# Nanobody against a bacterial Death-on-curing family protein

Target, a Death-on-curing family protein: MKRSIRWLTERMILAIHKDQINQSGGIHGIRDQGLLESALFRPQNLLNYDDRVHLLQLAAAYGYGIARNHPFVDGNKRIAFMAMYVFLGLNGYDFDATEEDVVARMLQLAAGKLNESELTNWLTEHARENPG
Starting nanobody, numbered straight along the chain: QVQLVESGGGLVQAGGSLRLSCAASGLTIILYSLGWFRQAPGKEREFVAAIRINGSTKYADSVKGRFTISRDNSKNTQYLQMNSLKPEDTAVYYCAATSPYAYGEGGRNVYWGQGTQVTVSS

Predicted starting complex, target first:
């Protein structure tokens, strides 16, 4: 039986965005619906081309796509991180990094100074399967 | 505004049951790790139960087999079913929802409820 991956849905991403704006401020709204859809489909595309893709690479694909595509009016760095975090959580991974490290990495990602492979490596350093 | 509101506490005889509820507003609970903690007078706050984003659960040894954490996404509410209650379960029970990083707030358990008293008499 192939492993079942729990994917983020657009509804989940929009709920995350609403929660983050309500908690931390900013402007609600999608800037570009097509860029949002492209970012959300990217991880499934990777798995479709190569069924050996690691789950951490799929998480990184979410974060990278959202940060680079800038689909929201506001909060794109926050949503890029939260998408990775929630995707990992849905699929049984805990994530543990300092607040300062998260902020620094997301700033680098948004500035184009962190590529998708480097982002995957960072997730690997901080994500652990939860044995229960 | 994020708000967690506990209810369902009260006085119960040993061996009885209570169901605590924690209604959330300002956040979508299925996207968070959720939990219950308790604090008895003169003691430190202690972990009781948690439910992770993927639905897996964890319990303190002292409550395993007696307590069940759950959530109802349609009501944006988490629950703690407490059965076979003992006097040692007497405490103020707090619900929690963990955001990984509340942007300068620190810690994993960023949002707390106000607490609800549970008293178990002999």
């Amino acid at each position: 039986m192939k492993r079942s991956i729990r994917w983020l849905t657009e509804r989940m991403i929009l709920a995350i965005h609403k929660d983050q704006i309500n908690q931390s401020g900013g402007i609600h709204g999608i800037r570009d619906q097509g860029l949002l859809e492209s970012a959300l489909f990217r991880p499934q595309n990777l798995l479709n081309y190569d069924d050996r893709v690691h789950l951490l690479q799929l998480a990184a694909a979410y974060g990278y796509g959202i940060a680079r595509n800038h689909p929201f009016v506001d909060g794109n760095k926050r949503i890029a991180f939260m998408a990775m975090y929630v995707f990992l959580g849905l699929n049984g991974y805990d994530f543990d990094a300092t607040e300062e490290d998260v902020v620094a990495r997301m700033l680098q990602l948004a500035a184009g100074k962190l590529n998708e492979s480097e982002l995957t490596n960072w997730l690997t350093e901080h994500a652990r399967e939860n044995p229960g | 505004q994020v708000q967690l509101v506990e209810s369902g506490g009260g006085l119960v005889q040993a061996g009885g049951s209570l169901r605590l509820s924690c209604a959330a507003s300002g956040l979508t609970i299925i996207l968070y790790s959720l939990g219950w903690f308790r604090q008895a007078p003169g003691k430190e706050r202690e972990f009781v139960a948690a439910i992770r984003i993927n639905g897996s659960t964890k319990y303190a040894d002292s409550v395993k087999g007696r307590f069940t954490i759950s959530r109802d996404n349609s009501k944006n509410t988490q629950y703690l079913q407490m059965n076979s209650l003992k006097p040692e379960d007497t405490a103020v029970y707090y619900c929690a929802a963990t955001s990984p990083y509340a942007y300068g707030e620190g810690g994993r358990n960023v949002y707390w409820g106000q607490g609800t008293q549970v008293t178990v008499s002999s």

All structures and binding changes below were computed with a prediction model; none was tested in the lab.

## 1. N54->F

Once N54->F was adopted, the binder was predicted to bind the target far more loosely. N54 sits in CDR2. In the starting design its backbone hydrogen-bonded to the target's R6 and its short polar side chain lay against L90. With F54 the model found no reliable placement for the residue. The large, apolar ring was probably a poor replacement for a small polar group here. N54 was kept.

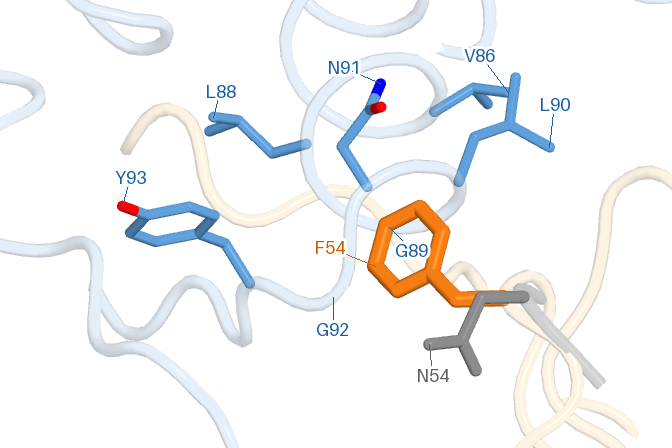
N54->F laid onto the earlier design's pose, with the old side chain gray, the new one orange and target residues V86 to Y93 blue. Only one of the repeated predictions is pictured each time, with dashes for its possible hydrogen bonds; the text counts only contacts that most of the models share.

## 2. P100->L

The binder was changed by P100->L, in CDR3. What followed for predicted binding was severe impairment. P100 had nestled against the target's F81, M82 and Y85, a greasy patch, whereas L100 had no dependable modelled position. Leucine is apolar too, so lost greasiness does not explain the result. Proline's rigid ring may have helped the loop hold its shape. P100 stayed.

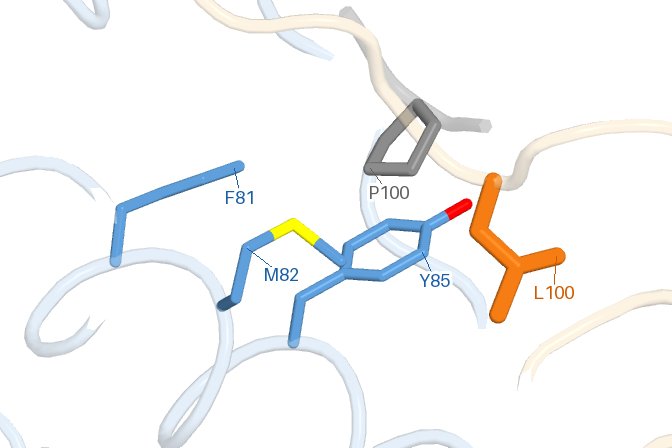
P100->L beside target residues F81, M82 and Y85.

## 3. N54->D, Y101->E

N54->D and Y101->E, applied together to this binder, yielded a tighter predicted binder of the target. D54 kept the backbone hydrogen bond to R6 and the contact with L90, and added a backbone-to-backbone hydrogen bond with G89. Y101, in CDR3, had lain against F81, A97, T98, E99 and V102, with its side chain hydrogen-bonded to the backbone of A97. E101 gave all that up for slight contact with Q20, S24 and R78.

The whole binder also shifted: R108 exchanged its salt bridge with the target's D96 for one with D94, and Y103 left R78. Aspartate is about as small as asparagine, which probably let it fit the same spot. The contacts don't show which edit brought the gain. Both were carried forward.

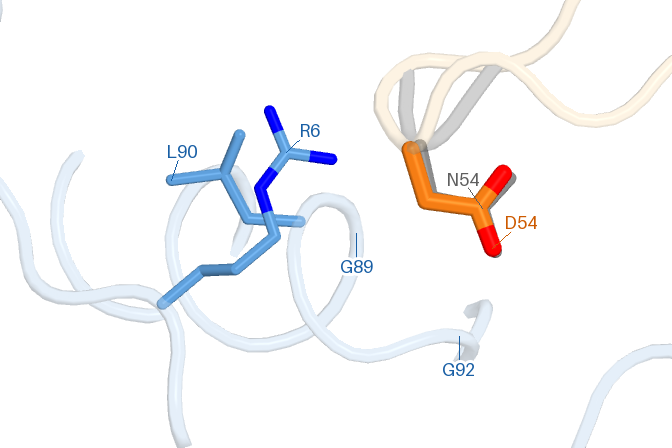
N54->D beside target residues R6, G89, L90 and G92.

## 4. G26->T, A102->M

Versus the best design so far, G26->T with A102->M was predicted to bind far worse. G26, in CDR1, had made backbone hydrogen bonds to the target's N22 and Q23. A102, in CDR3, lay lightly near A97, E99 and V102. Neither replacement settled into a trustworthy position. Both edits added bulk, and one or both sites may lack room for it. Neither was kept.

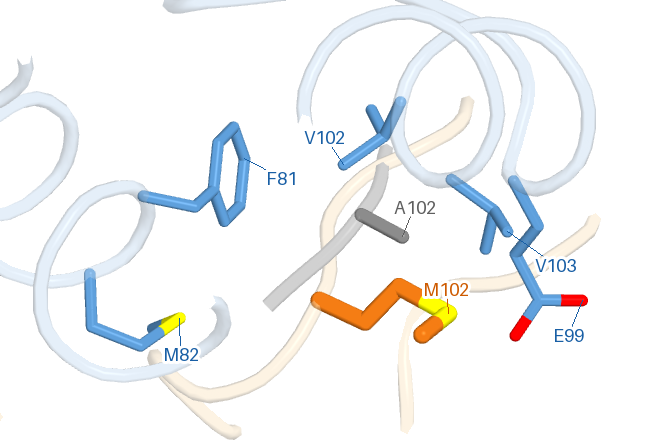
A102->M beside target residues F81, M82, E99, V102 and V103.

## 5. A102->S

Once A102->S was adopted, the binder was predicted to bind the target about as before. A102 had made only light contact with A97, E99 and V102; S102 kept just a touch of E99. Serine is nearly as small as alanine, which probably explains why so little changed. A102 remained in the best design so far.

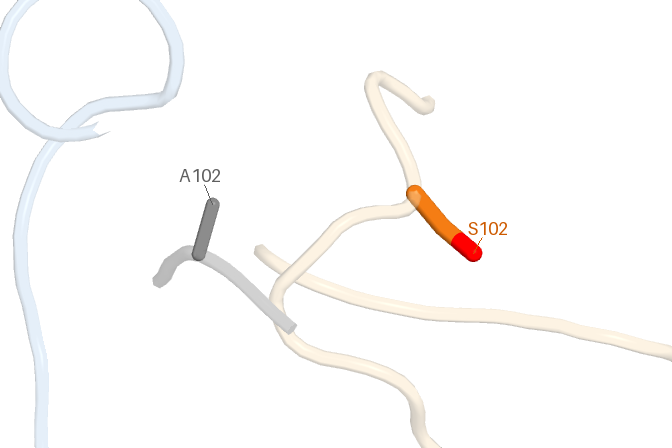
A102->S, with the old binder laid onto the new pose; no target residue is close enough to be drawn.

## 6. Y103->R, G107->L

The binder was changed by Y103->R and G107->L, both in CDR3. What followed was essentially no net effect on predicted binding. Y103 had brushed T98 and E99, and R103 still brushed E99. G107 had only grazed E99, while L107 pressed against D96 and A97. An apolar leucine beside charged D96 may gain little from the contact. With two edits at once, a benefit from one could hide a cost from the other. Neither was carried forward.

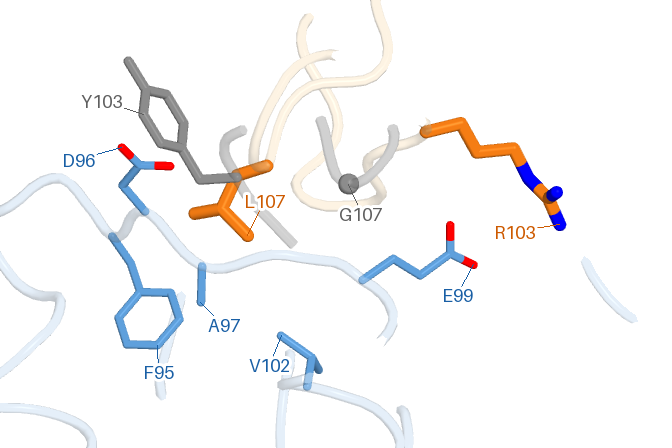
Y103->R and G107->L beside target residues F95, D96, A97, E99 and V102, with the old binder laid onto the new pose.

## 7. Y103->R

Y103->R, applied alone to this binder, yielded a tighter predicted binder of the target. Y103 had only skimmed T98 and E99; R103 made a backbone hydrogen bond to E99. Its positive charge may also suit the neighborhood of that acidic residue. Since the same edit brought no gain alongside G107->L, the leucine at 107 appears to have cancelled its benefit. R103 joined D54 and E101 in the best design so far.

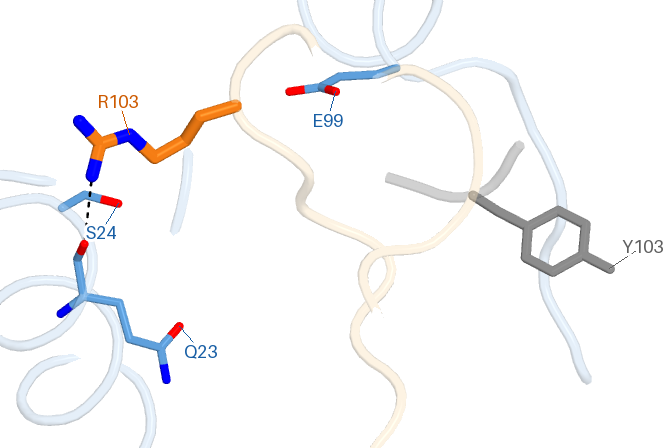
Y103->R beside target residues Q23, S24 and E99, with the old binder laid onto the new pose.

## 8. G26->A

Versus the best design so far, G26->A was predicted to bind about equally well. A26 kept the backbone hydrogen bond to Q23 but lost the one to N22. Nearby, Y32 gave up its hydrogen bond to D19 and rested on M82 instead. One added methyl group is a small change in size, and was probably tolerated for that reason. G26 was retained.

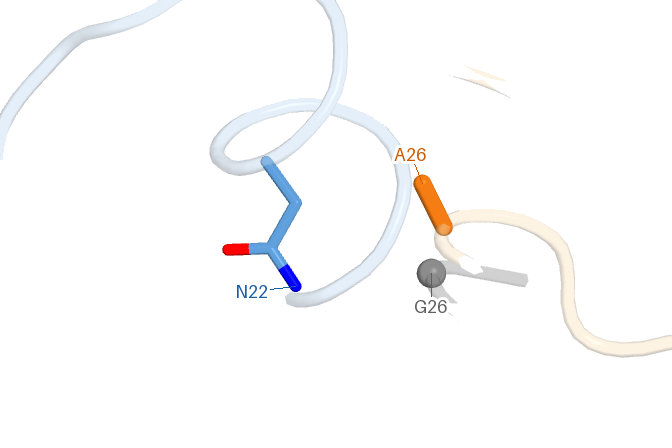
G26->A beside target residue N22.

## 9. L31->P

Once L31->P was adopted, the binder was predicted to bind the target far more loosely. L31, in CDR1, had filled a greasy area formed by A15, I16 and V86. P31 met I16 and M82 instead, and the whole binder shifted. V2 lost its contact with Q23, G26 its backbone hydrogen bond to Q23, and T28 its side-chain hydrogen bond to D19. New contacts from T28 to I16 and D19, and an R52 salt bridge with D94, did not make up for this. Proline's shorter, rigid side chain probably filled the area less well. L31 stayed.

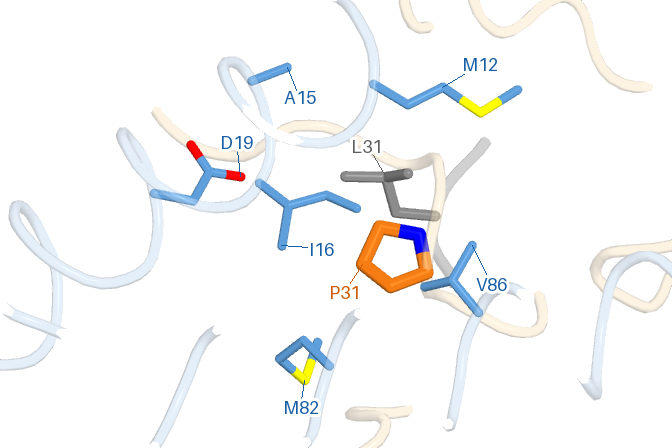
L31->P beside target residues M12, A15, I16, D19, M82 and V86.

## 10. R103->H, E105->M

The binder was changed by R103->H and E105->M, both in CDR3. What followed was roughly no net effect on predicted binding. H103 lost the backbone hydrogen bond to E99 and lay loosely near S24 and R78. E105 had just grazed E99, while M105 rested on R78 and M106. The new methionine contacts may have offset the loss at 103, but the pair cannot be separated. R103 and E105 were kept.

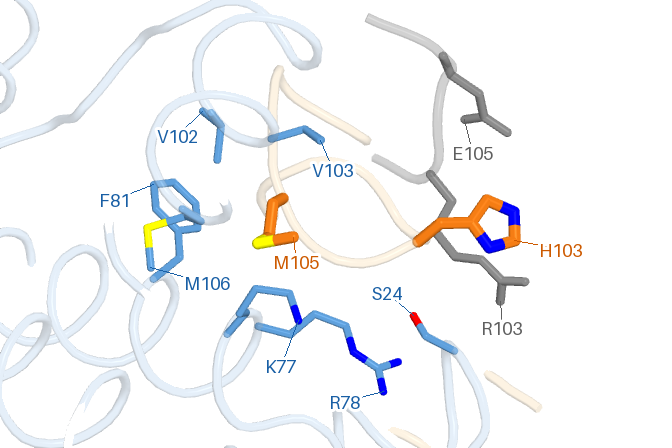
E105->M and R103->H beside target residues S24, K77, R78, F81, V102, V103 and M106, with the old binder laid onto the new pose.

## 11. I53->V

I53->V, applied to this binder, yielded a far looser predicted binder of the target. I53, in CDR2, had packed against Y85, V86, G89 and L90. V53 reached only G89 and L90. Valine is just as greasy but smaller, so the loss probably came from the space it left unfilled. I53 stayed.

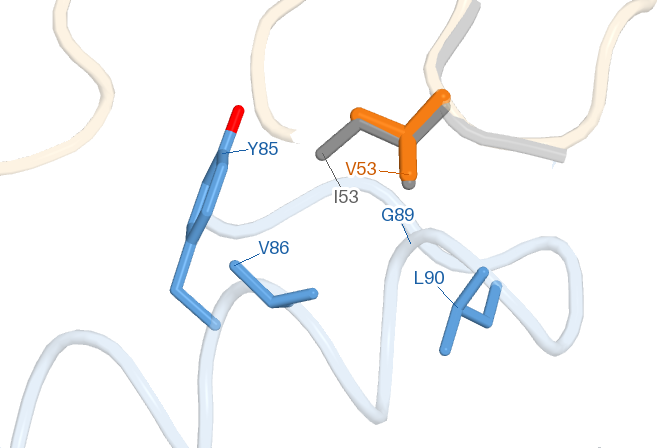
I53->V beside target residues Y85, V86, G89 and L90.

## 12. R103->N

Versus the best design so far, R103->N was predicted to bind far worse. The residue's backbone hydrogen bond moved from E99 to S24, so the number of such bonds did not fall. What did disappear was arginine's positive charge and length, which may have mattered near acidic E99. R103 stayed.

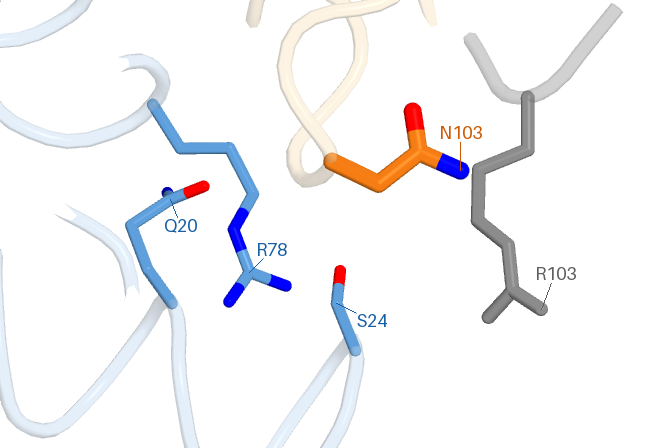
R103->N beside target residues Q20, S24 and R78, with the old binder laid onto the new pose.

## 13. I53->W

Once I53->W was adopted, the binder was predicted to bind the target far more loosely. I53 had fitted among Y85, V86, G89 and L90; the model could not place W53 there reliably. Tryptophan is apolar but much larger, and was probably too big for the space. I53 was kept again.

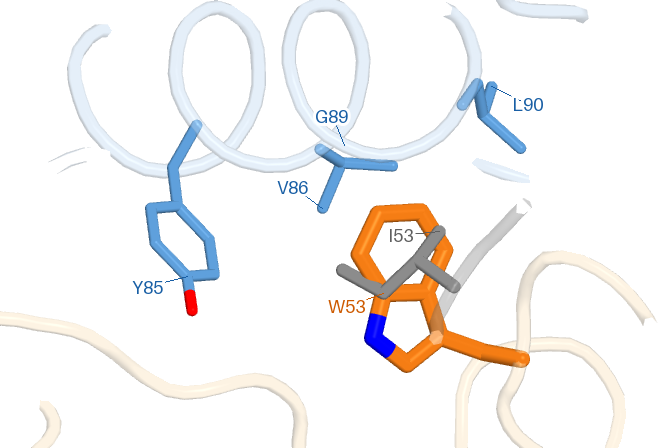
I53->W beside target residues Y85, V86, G89 and L90.

## 14. S33->P, E101->Y

The binder was changed by S33->P, in CDR1, and E101->Y, which restored the starting residue in CDR3. What followed for predicted binding was enhancement. S33 had no lasting contact with the target, and P33 only grazed Y85. E101 had leaned on R78 and M82; Y101 returned to F81, T98, E99 and V102.

In CDR1, T28 and L31 now lay against D19 and Y32 gained a hydrogen bond to Q20, while G26 lost its backbone bond to Q23 and T28 lost its contact with A15 and its side-chain hydrogen bond to D19. An aromatic ring suits greasy F81 and V102, a likely source of the gain, though the two edits were not separated. Both were carried forward, alongside D54 and R103.

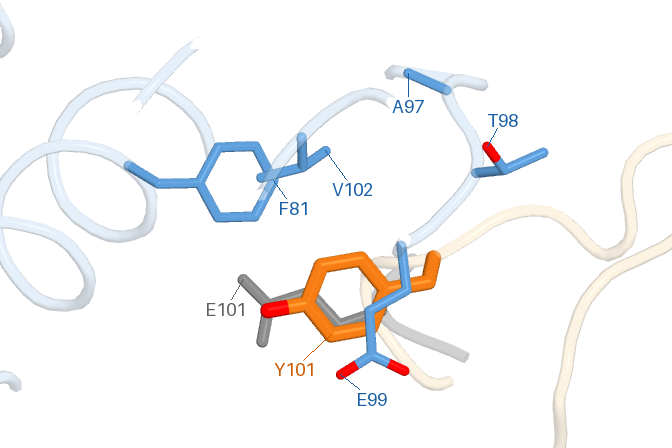
E101->Y beside target residues F81, A97, T98, E99 and V102, with the old binder laid onto the new pose.

## 15. L31->I, D54->Y

L31->I and D54->Y, applied to this binder, yielded a far looser predicted binder of the target. I31 kept I16 and V86 but lost D19. Y54 held on to D54's backbone hydrogen bond to R6 and touched more of the target: R6, L90, N91 and G92, plus a backbone-to-backbone bond with G89. R52's side chain gained a hydrogen bond to the backbone of N130, while Y32 lost its bond to Q20. More contact did not mean better predicted binding, and the contacts don't explain why. L31 and D54 stayed.

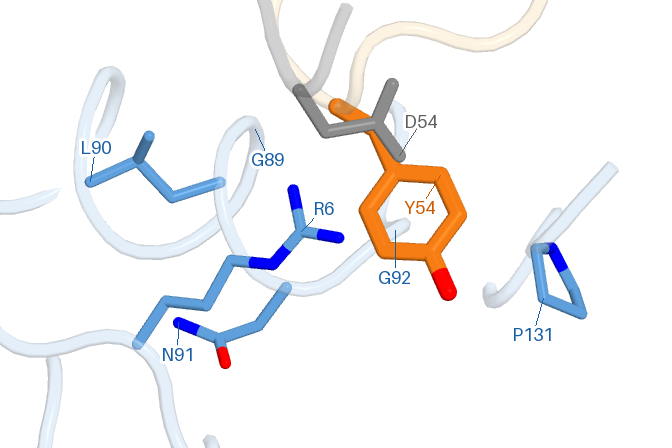
D54->Y beside target residues R6, G89, L90, N91, G92 and P131.

## 16. L31->W, Y32->N

Versus the best design so far, L31->W with Y32->N was predicted to bind far worse. W31 reached M12, A15, I16 and V86 and hydrogen-bonded to D19. Y32 had hydrogen-bonded to D19, Q20 and Q23 and lain against M82; N32 merely grazed D19. P100 also lost F81. The smaller asparagine could not replace tyrosine's reach, but the bulky tryptophan may equally be to blame. Neither edit was kept.

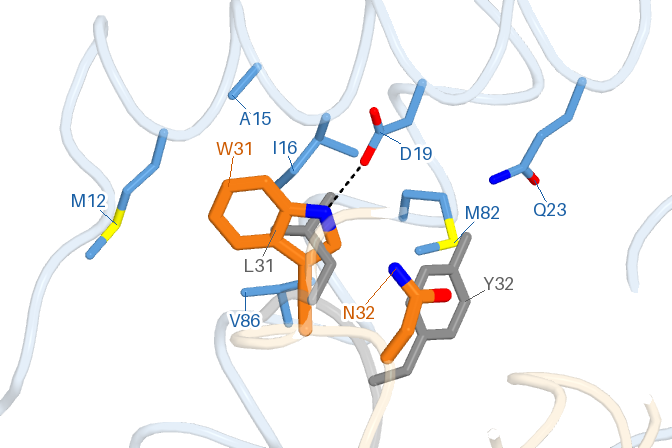
L31->W and Y32->N beside target residues M12, A15, I16, D19, Q23, M82 and V86.

## 17. G26->S, Y32->H

Once G26->S and Y32->H were adopted, the binder was predicted to bind the target about as before. H32 lost all of Y32's hydrogen bonds and only grazed M82. Meanwhile S26 made a backbone hydrogen bond to Q23, T28 hydrogen-bonded to D19, and T28 and L31 moved from D19 onto A15. These gains may have balanced the loss. G26 and Y32 were retained.

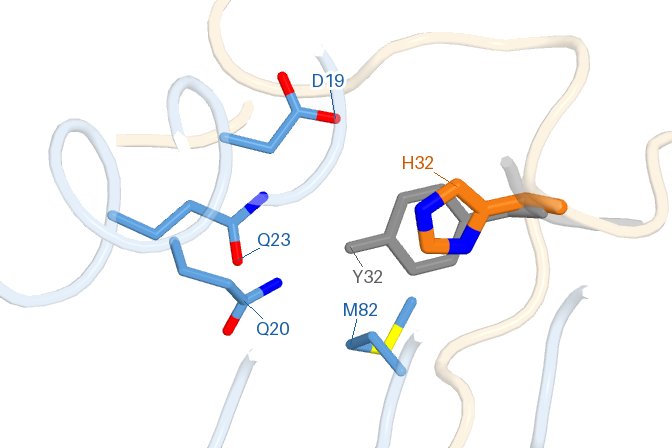
Y32->H beside target residues D19, Q20, Q23 and M82.

## 18. Y32->Q, T98->S

The binder was changed by Y32->Q and T98->S, the latter in CDR3. What followed was about no net effect on predicted binding. Q32 lost Y32's hydrogen bonds and only brushed Y85, while T98's faint touch on Y85 vanished with S98. As in the previous round, T28 hydrogen-bonded to D19 and L31 met A15, and G26 regained its backbone bond to Q23. That rearrangement may again have compensated. Neither edit was carried forward.

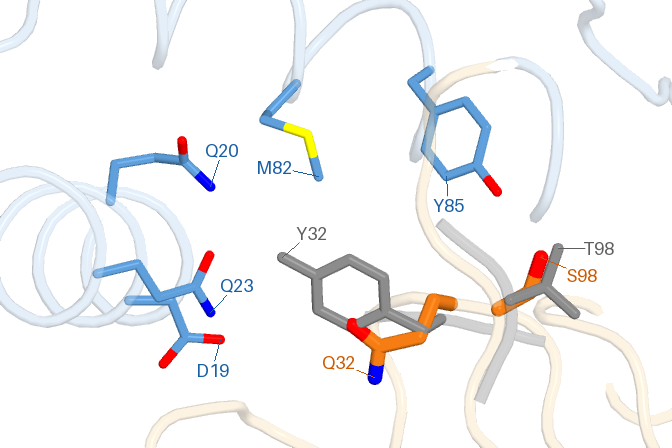
Y32->Q and T98->S beside target residues D19, Q20, Q23, M82 and Y85.

## The overall best design

The best design came from round 14. It differs from the start by S33->P, N54->D and Y103->R, with Y101 back in place, and was predicted to bind far better than the start.

Best nanobody: QVQLVESGGGLVQAGGSLRLSCAASGLTIILYPLGWFRQAPGKEREFVAAIRIDGSTKYADSVKGRFTISRDNSKNTQYLQMNSLKPEDTAVYYCAATSPYARGEGGRNVYWGQGTQVTVSS

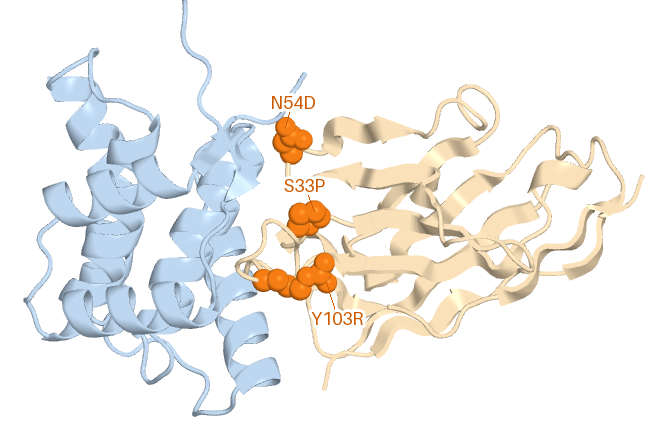
The whole final complex, with the target pale blue, the binder pale orange and the side chains that differ from the start as orange spheres.

## What this target wants from a binder

The predictions favor a greasy core with a close fit. I53 should stay isoleucine: valine was too small and tryptophan probably too large. L31 also looks best as leucine; proline failed alone, while isoleucine and tryptophan failed only in pairs. P100 belongs against F81, M82 and Y85, where leucine did not substitute.

At 54, a short polar side chain is favored. Aspartate arrived in a winning pair, so its edge over asparagine is unproven. Phenylalanine failed alone and tyrosine in a pair, so large aromatics are best avoided.

At 103, near acidic E99, arginine beat tyrosine and asparagine; histidine held level only alongside E105->M. At 101, tyrosine suits F81 and V102, but glutamate also appeared in a winning pair, so the preference is tentative. The same caution applies to P33.

Small residues are the safer choice at 26 and 102, and glycine at 107. Y32 makes many contacts, yet histidine and glutamine were tolerated in pairs: a busy position is not always a decisive one.